User: The target is ribosomal RNA large subunit methyltransferase H from Chrysiogenaceae, and the sequence shown may be one domain of it.
Target sequence: MKYRLLSTGKIRNKHIQALVADYEGRIHRMVPFESVEIADEKIQSGRPVAAIQKAEGERLLKKIPADACTVVLDEKGKQLSSVELANWIQGMESRYREMIFCIGGALGHGEEVKARADCLLSLSAMTMTHTMARLFAVEQLYRAFAIQKGLPYHNE
Starting nanobody sequence: QVQLVESGGGSVQAGGSLRLSCAASGYTLILKLMGWFRQAPGKEREGVAALKTSTGSTYYADSVKGRFTVSLDNAKNTVYLQMNSLKPEDTALYYCAAAEMVPRLSTDPELFDYWGQGTQVTVSA

The two are predicted to dock like this:
Amino acid sequence: MKYRLLSTGKIRNKHIQALVADYEGRIHRMVPFESVEIADEKIQSGRPVAAIQKAEGERLLKKIPADACTVVLDEKGKQLSSVELANWIQGMESRYREMIFCIGGALGHGEEVKARADCLLSLSAMTMTHTMARLFAVEQLYRAFAIQKGLPYHNE
Amino acid sequence: QVQLVESGGGSVQAGGSLRLSCAASGYTLILKLMGWFRQAPGKEREGVAALKTSTGSTYYADSVKGRFTVSLDNAKNTVYLQMNSLKPEDTALYYCAAAEMVPRLSTDPELFDYWGQGTQVTVSA
Repeated sequence: MKYRLLSTGKIRNKHIQALVADYEGRIHRMVPFESVEIADEKIQSGRPVAAIQKAEGERLLKKIPADACTVVLDEKGKQLSSVELANWIQGMESRYREMIFCIGGALGHGEEVKARADCLLSLSAMTMTHTMARLFAVEQLYRAFAIQKGLPYHNE
Repeated sequence: QVQLVESGGGSVQAGGSLRLSCAASGYTLILKLMGWFRQAPGKEREGVAALKTSTGSTYYADSVKGRFTVSLDNAKNTVYLQMNSLKPEDTALYYCAAAEMVPRLSTDPELFDYWGQGTQVTVSA
């Protein structure tokens, strides 16, 4: 199975950018993996949140094949343990050729993206900036693959 | 937090039709698989139909193919089971079920996280 991470917006903090790149590189060495950055919309006074979400969502949805397993990060989504996530991803390998993880911009995903998703996944009950959510997401993805391959990264 | 409520059950003569409804409430965007199950007296619960909410793809048990249709109205958060050409062996308690994670389009009951209370369908000869 091939994996993609679609992330809306840029990481401006160079330390977070370096950590994200490090985890993406670790994932890439374990599985066929691509990370794609989607252009965000400017957040301007007077511009409705829904309009920003819709424009960002349209760009993101154009990158998603109809037959891909699409996992959208959503704070109201299902929370899984690291072992549960690893097992769930592994169980999908017999059903799909591609799995795509989607991270929204600063205002999160619109309803159209959430409706397309095959799973809404929550990384935490706590609110995070999209930049921190991106870092947490790549670390948790790496952890899930490390569990699947029996690497000593996960200590539970 | 998600709740499922079935309606539309009743009695009908063989050859007749019924439409079951399942209204979902709560954060329904999390629901990615919707299904219908049935249980006749003295028998195991069996899967009838399933629908993948992201694509609209459907699955039917062989015993109901061509007679039953599952559909979804996203605006009302309601899934339907249209039952045509009903037979006495279709008599059962019908359950709506839903799942947050979709490993596959299936009626395996272990995949389903939420269940309704059921609605009775009785088909007389």
Structures and binding outcomes here are all estimated by computation from predicted interfaces; none has been measured. The first mutant carries S54Y, in CDR2 of the starting design. What does it do?

Model: S54Y is predicted to weaken binding greatly, so the starting design remains the running best. There, the binder's S54 hydrogen-bonds to the target's D118. With tyrosine the model finds no placement it can trust, so no new contacts can be read. One inference is that the much larger side chain doesn't fit this arrangement of the interface.

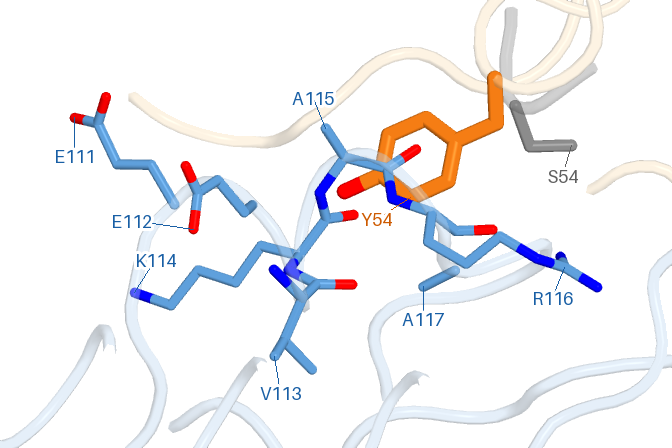
Close-up of S54Y laid onto the earlier design's pose, with the old side chain gray, the new one orange and target residues including K114, R116 and A117 blue. Dashes in these pictures mark polar contacts in a single prediction; the text goes by what most predictions agree on, which may be fewer bonds.

User: Next is M101V, in CDR3, again on the starting design. How does that mutant fare?

Model: It comes out far behind in the prediction and is not kept. In the running best, M101 packs against K78, W88 and C119 of the target, a largely nonpolar patch. Valine is also nonpolar but shorter, so it probably fills that patch less well. The mutant's pose is too uncertain to show what valine would touch.

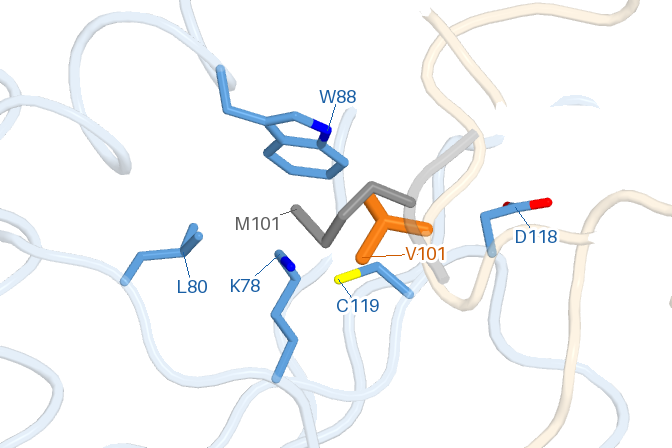
Close-up of M101V laid onto the earlier design's pose, with the target's K78, L80, W88, D118 and C119.

User: And A99G, two positions earlier in CDR3?

Model: No real change is predicted, and the running best stays as it was. Neither A99 nor G99 holds a steady contact with the target, which fits the flat result. Around it, the backbone of P103 gains a hydrogen bond to the target's R95, while I30 stops packing on K78.

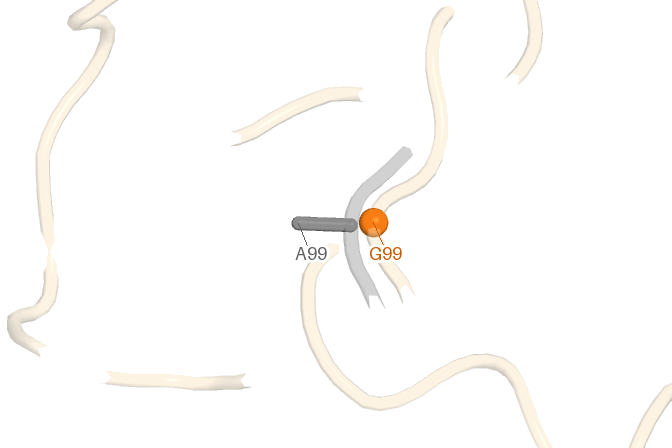
Close-up of A99G in CDR3, where no target residue lies close enough to be drawn.

User: The next mutant combines K32A in CDR1 with E100H and V102K in CDR3. What happens to the starting design then?

Model: Predicted binding drops sharply, and none of the three mutations is carried forward. Before the change, the K32 side chain hydrogen-bonds to the target's backbone at K114 and A117 and packs along A117 to L120. E100 forms a salt bridge with K78, and V102 only grazes M92. Alanine can't make K32's hydrogen bonds, which may contribute to the loss, but the three changes came together and the new pose is unreliable, so the blame can't be divided.

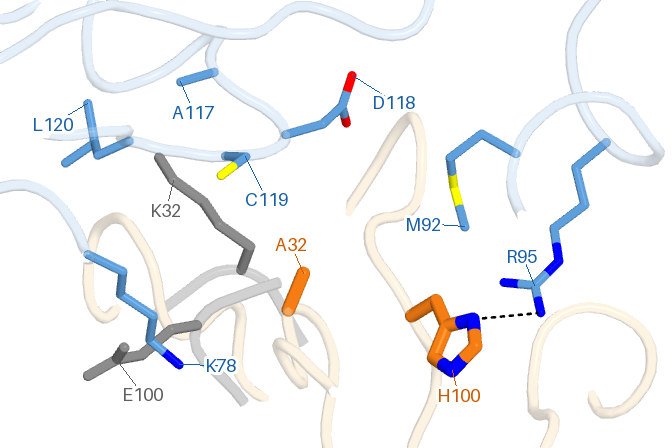
Close-up of K32A and E100H, with target residues including K78, K114's neighbors A117 and D118, and L120.

User: What about K52F in CDR2, on its own?

Model: The prediction puts this mutant far behind the running best, which is unchanged. K52 forms a salt bridge with the target's D118 and a hydrogen bond to Y96. Phenylalanine has no charge and can do neither, a likely reason for the drop in this setting. Its own contacts remain unknown, since the model commits to no binding pose.

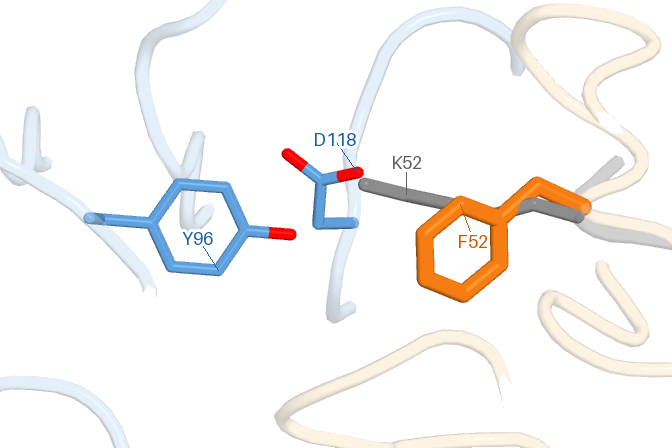
Close-up of K52F laid onto the earlier design's pose, with Y96 and D118 of the target.

User: Then R104P, in CDR3 of the starting design?

Model: R104P is predicted to strengthen binding and becomes the new running best. R104 packs on the target's R95, placing two positive charges side by side. P104 instead packs on W88, G91 and M92. Removing the like charge and offering a compact nonpolar side chain plausibly suits this surface better.

Nearby, M101 now also reaches L80, and V102 packs on M92 while its backbone hydrogen-bonds to W88. In exchange, Y27 loses its hydrogen bond to D74 and its packing on L120, and I30 leaves G77.

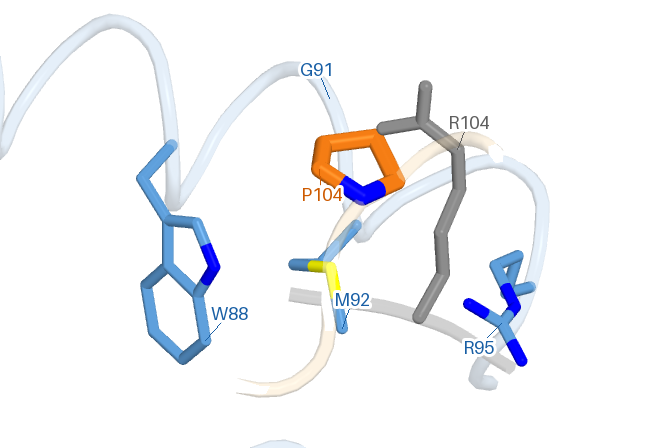
Close-up of R104P, with the old binder laid onto the new pose beside the target's W88, G91, M92 and R95.

User: With P104 in place, the next mutant adds L29P, S54Y and M101I. Does it help?

Model: No, it comes out far behind in the prediction, and all three mutations are dropped. L29 had packed on K114 and A115; S54 had touched R116 and hydrogen-bonded to D118; M101 had filled the space among K78, L80, W88 and C119. No trustworthy pose shows what replaces them. Isoleucine's branched shape may suit the methionine site poorly, but this mutant can't separate that from the other two changes.

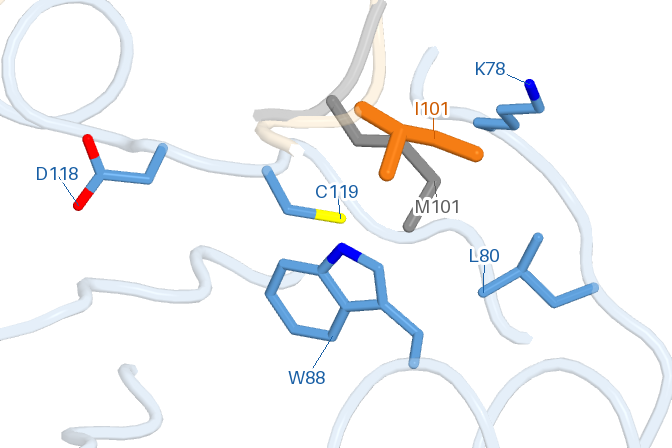
Close-up of M101I laid onto the earlier design's pose, with the target's K78, L80, W88, D118 and C119.

User: How about I30N, T55D and P104R together on the running best?

Model: Binding is predicted to weaken greatly, so P104 stays. I30 and T55 had only light contact with the target, near K76 and L120 and near A66 and R116 respectively. P104 was packed on W88, G91 and M92. Arginine there brings a positive charge back toward R95, which may hurt, though its share of the loss isn't isolated and the mutant's contacts can't be read.

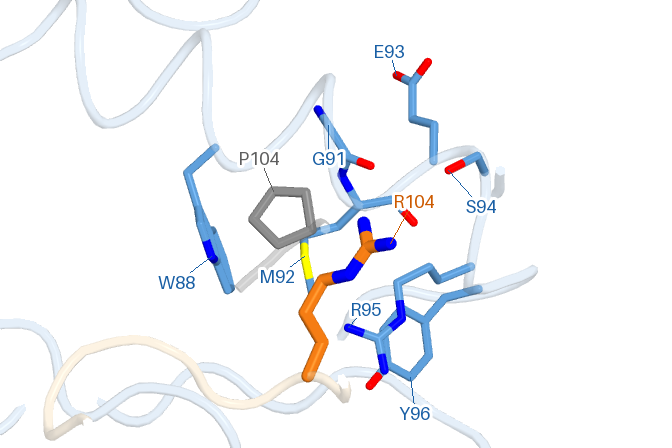
Close-up of P104R laid onto the earlier design's pose, with target residues including W88, M92 and R95.

User: The next mutant has T55V, E100P and D113S. What is the outcome?

Model: Another large predicted loss; the running best is unchanged. T55 and E100 were making only slight contact, but D113 held a salt bridge with the target's K78. Serine has no charge to keep that bridge, a possible contributor. With three mutations at once and no dependable pose, that remains a suspicion.

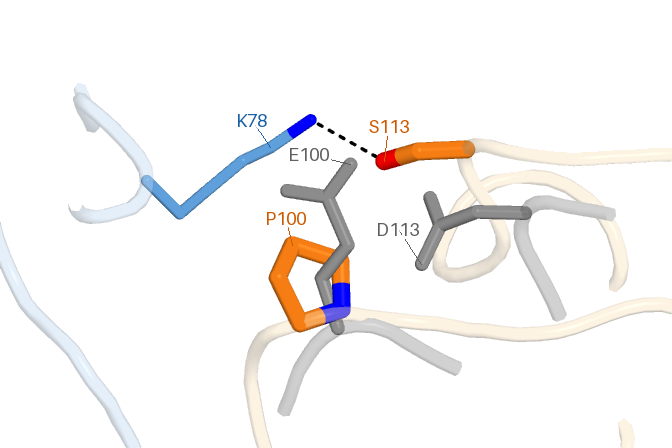
Close-up of E100P and D113S, with K78 of the target.

User: And P103T alone, next to P104?

Model: P103T falls far behind in the prediction and is rejected. The backbone of P103 had hydrogen-bonded to the target's R95; T103 has no steady contact at all. The disturbance spreads to its neighbors, as V102 no longer packs on M92 and P104 no longer packs on W88. The contacts show what is lost, but not why threonine causes it.

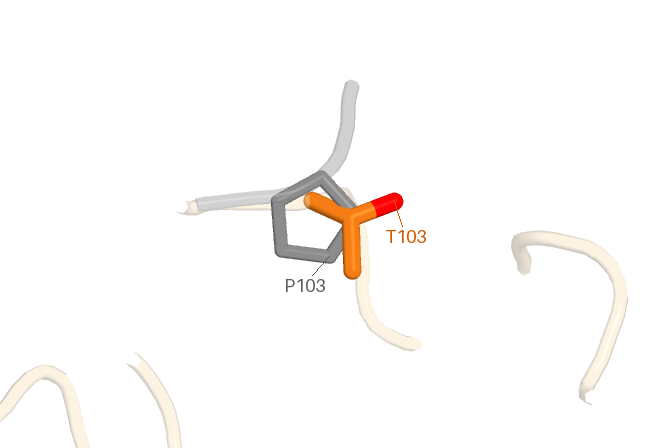
Close-up of P103T in CDR3, where no target residue lies close enough to be drawn.

User: Does an aromatic do any better there, as in P103Y?

Model: It is still predicted to weaken binding, so P103 remains. Y103 packs on the target's W88, and K32 gains a hydrogen bond to the backbone of A117. But the backbone hydrogen bond to R95 goes, V102 loses M92, and P104 loses both W88 and G91. The bulky ring probably takes space that its neighbors had been using.

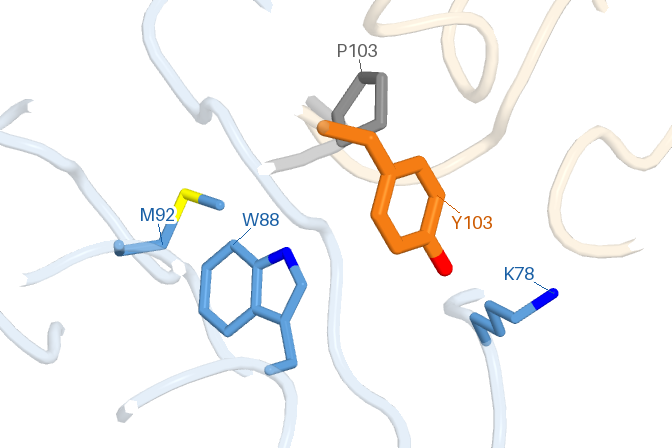
Close-up of P103Y, with the target's K78, W88 and M92.

User: What does E100Q do by itself?

Model: It leaves predicted binding about level, and the running best keeps E100. The glutamate only brushes K78, D118 and C119 in this pose, whereas Q100 packs on K78. Glutamine is close in size but uncharged, so a full negative charge at this position appears not to be essential here.

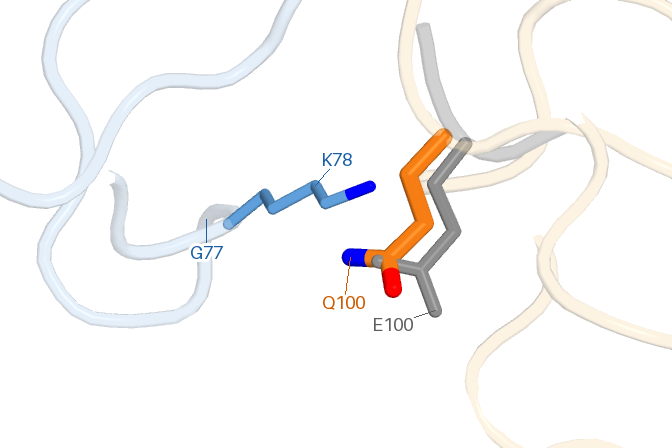
Close-up of E100Q, with G77 and K78 of the target.

User: S54Y was first tested beside R104. What does it do alone now that P104 is present?

Model: It again comes out far behind, and S54 stays. The serine packs on the target's R116 and hydrogen-bonds to D118, while the tyrosine mutant has no pose worth interpreting. Tyrosine's size may still be a poor match for this arrangement; P104 alone doesn't make it acceptable.

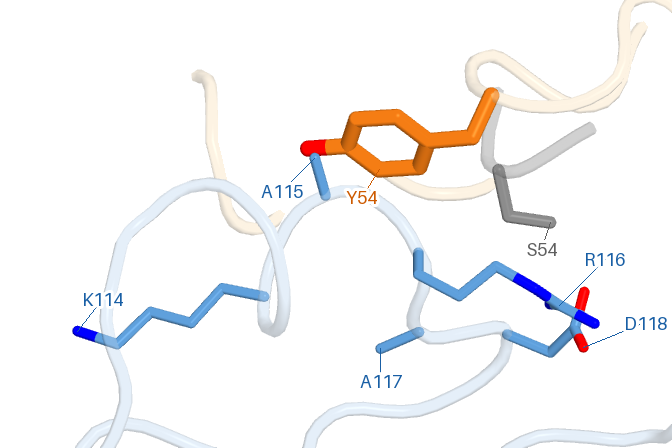
Close-up of S54Y beside P104, with the target's K114, A115, R116, A117 and D118.

User: Next comes V102A on the running best. Does shortening that side chain matter?

Model: V102A is predicted to strengthen binding, and it is carried forward alongside P104. V102 had packed on M92 and D118, with backbone hydrogen bonds to W88 and to the backbone of D118. A102 keeps the D118 contacts but gives up M92, and its other backbone hydrogen bond now goes to R95.

Y27 gains hydrogen bonds to D74 and K114, while K52 loses Y96 and its salt bridge with D118, and S54 loses its hydrogen bond to D118. The smaller side chain may let the interface settle differently, with the gains outweighing the losses.

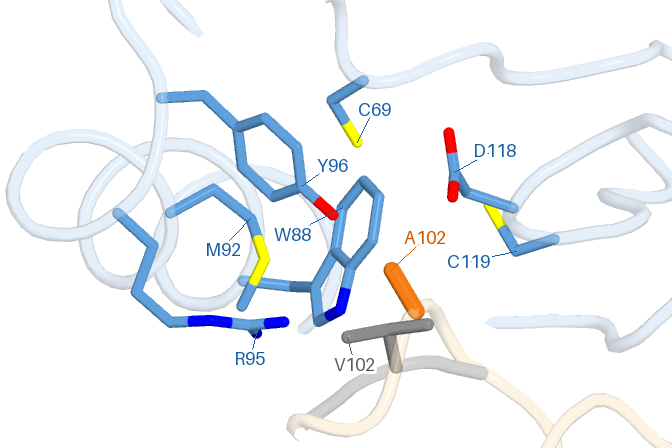
Close-up of V102A, with target residues including W88, M92, R95 and D118.

User: On that new running best, what do S54Y, P103T and P104R do together?

Model: The mutant is predicted to bind far more weakly, and none of it is kept. S54 had packed on R116, P103 had sat lightly by R95 and D118, and P104 had packed on R95. Returning arginine to position 104 again risks a clash of like charges with R95. The combination doesn't show which mutation matters most, and the model gives no firm pose.

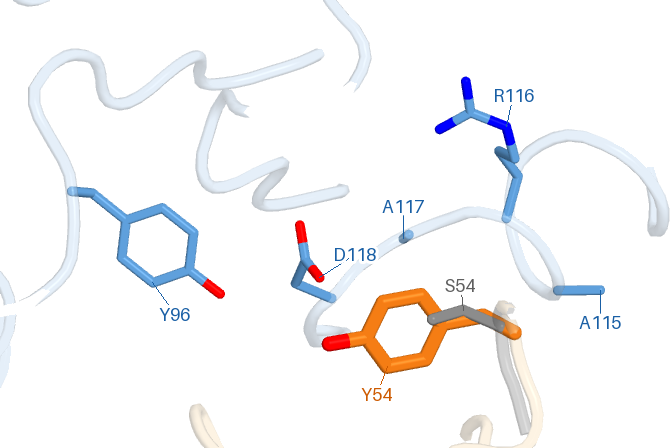
Close-up of S54Y laid onto the earlier design's pose, with the target's Y96, A115, R116, A117 and D118.

User: And L29P with A102I and P103D?

Model: This one comes out behind in the prediction, though less severely, and the running best stands. P29 keeps K114 but loses E111 and A115. I102 still packs on D118, but its backbone hydrogen bond shifts from R95 to W88 and the one with D118's backbone disappears. D103 merely grazes M92.

Elsewhere, K52 regains Y96, S54 swaps R116 for D118, and M101 reaches L80. Restoring bulk at 102 may disturb the arrangement alanine allowed, but the three effects aren't separated.

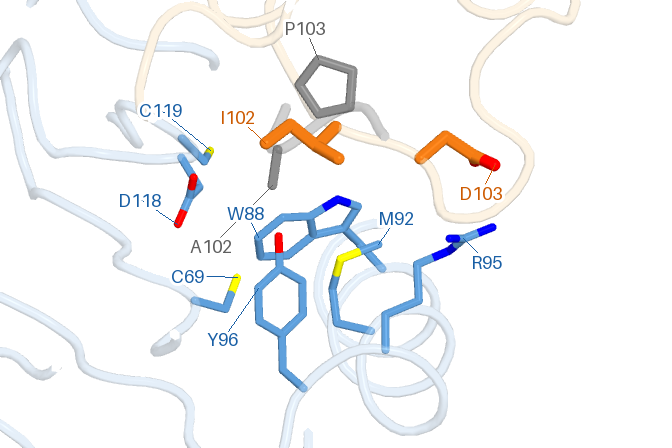
Close-up of A102I and P103D, with target residues including W88, M92, R95 and D118.

User: What if the running best takes L29P, S54Y and E100Q together?

Model: This mutant comes out far ahead in the prediction, and all three mutations join the running best. P29 packs on K114 alone, giving up E111 and A115. Y54 packs on A115 and R116, where S54 had touched only R116. Q100 packs on K78 in place of E100's salt bridge, and K32 loses L120.

The broader aromatic surface at 54 is a plausible source of the gain, but the trio doesn't prove it. Nor do the contacts explain why tyrosine is accepted here after failing in earlier settings.

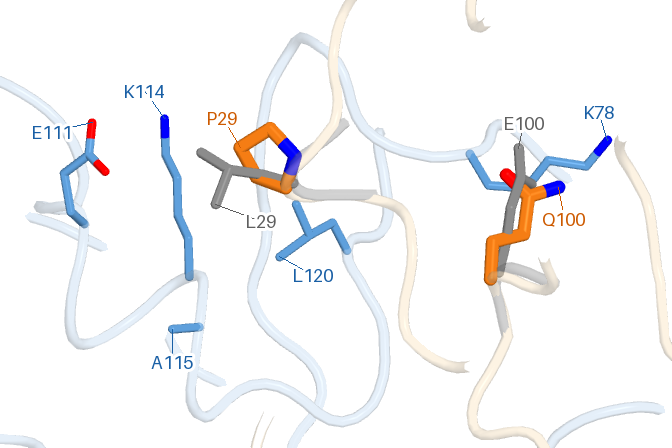
Close-up of L29P and E100Q, with the target's K78, E111, K114, A115 and L120.

User: Then Y54S, which reverses just that one mutation?

Model: Reverting it is predicted to weaken binding, so Y54 stays. S54 lies only lightly against A115, R116, A117 and D118, without tyrosine's packing. K32 regains L120, but I30 loses it. This supports Y54 as a contributor in the present context, probably because its larger ring covers more of the A115 and R116 surface.

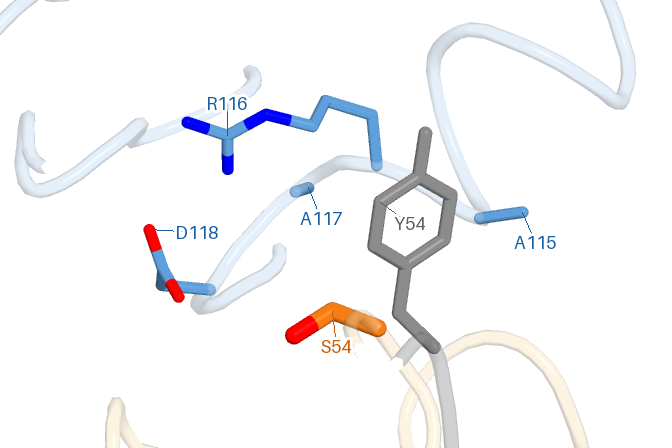
Close-up of Y54S, with the target's A115, R116, A117 and D118.

User: Which design is the overall best, then?

Model: It is the one carrying L29P, S54Y, E100Q, V102A and R104P, predicted to bind far better than the starting design.
Final nanobody sequence: QVQLVESGGGSVQAGGSLRLSCAASGYTPILKLMGWFRQAPGKEREGVAALKTYTGSTYYADSVKGRFTVSLDNAKNTVYLQMNSLKPEDTALYYCAAAQMAPPLSTDPELFDYWGQGTQVTVSA

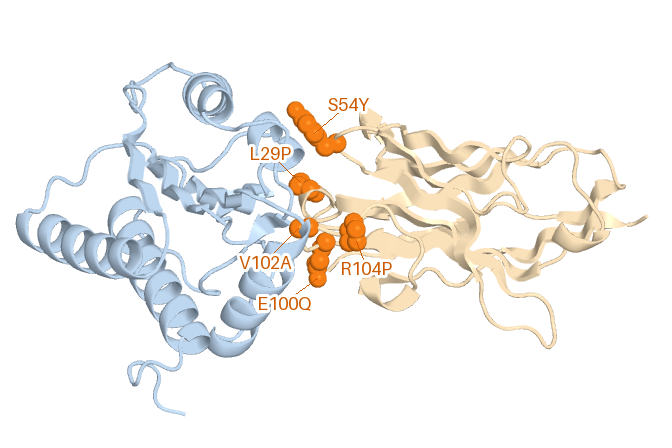
The whole final complex, with the target pale blue, the binder pale orange and the side chains changed from the start shown as orange spheres.

User: What does this target want from a binder?

Model: The predictions favor a CDR1 with polar reach: Y27 hydrogen-bonds to D74 and K114, and K32 to the backbone of K114 and A117. K32A fell far behind only in a combination, so K32's own value is likely but unproven. P29 is compatible with the best design, without being shown to help by itself.

In CDR2, position 54 favors a large aromatic over A115 and R116, but only in the final context; the same tyrosine failed on earlier backgrounds. K52F was costly in the starting design, so losing that positive charge is a risk, even though the final interface shows no clear K52 contact.

In CDR3, position 100 accepts an uncharged glutamine against K78. M101 suits the patch formed by K78, W88 and C119, and shortening it to valine looks harmful. Position 102 favors a small alanine over valine. P103 is best kept: threonine and tyrosine each lost ground alone, and aspartate did so in company. Position 104 favors proline, and arginine beside the target's R95 is best avoided, though its returns were tested only in combinations.

The broader lesson is to match charge and size to the local surface, and to retest a promising residue when its surroundings change.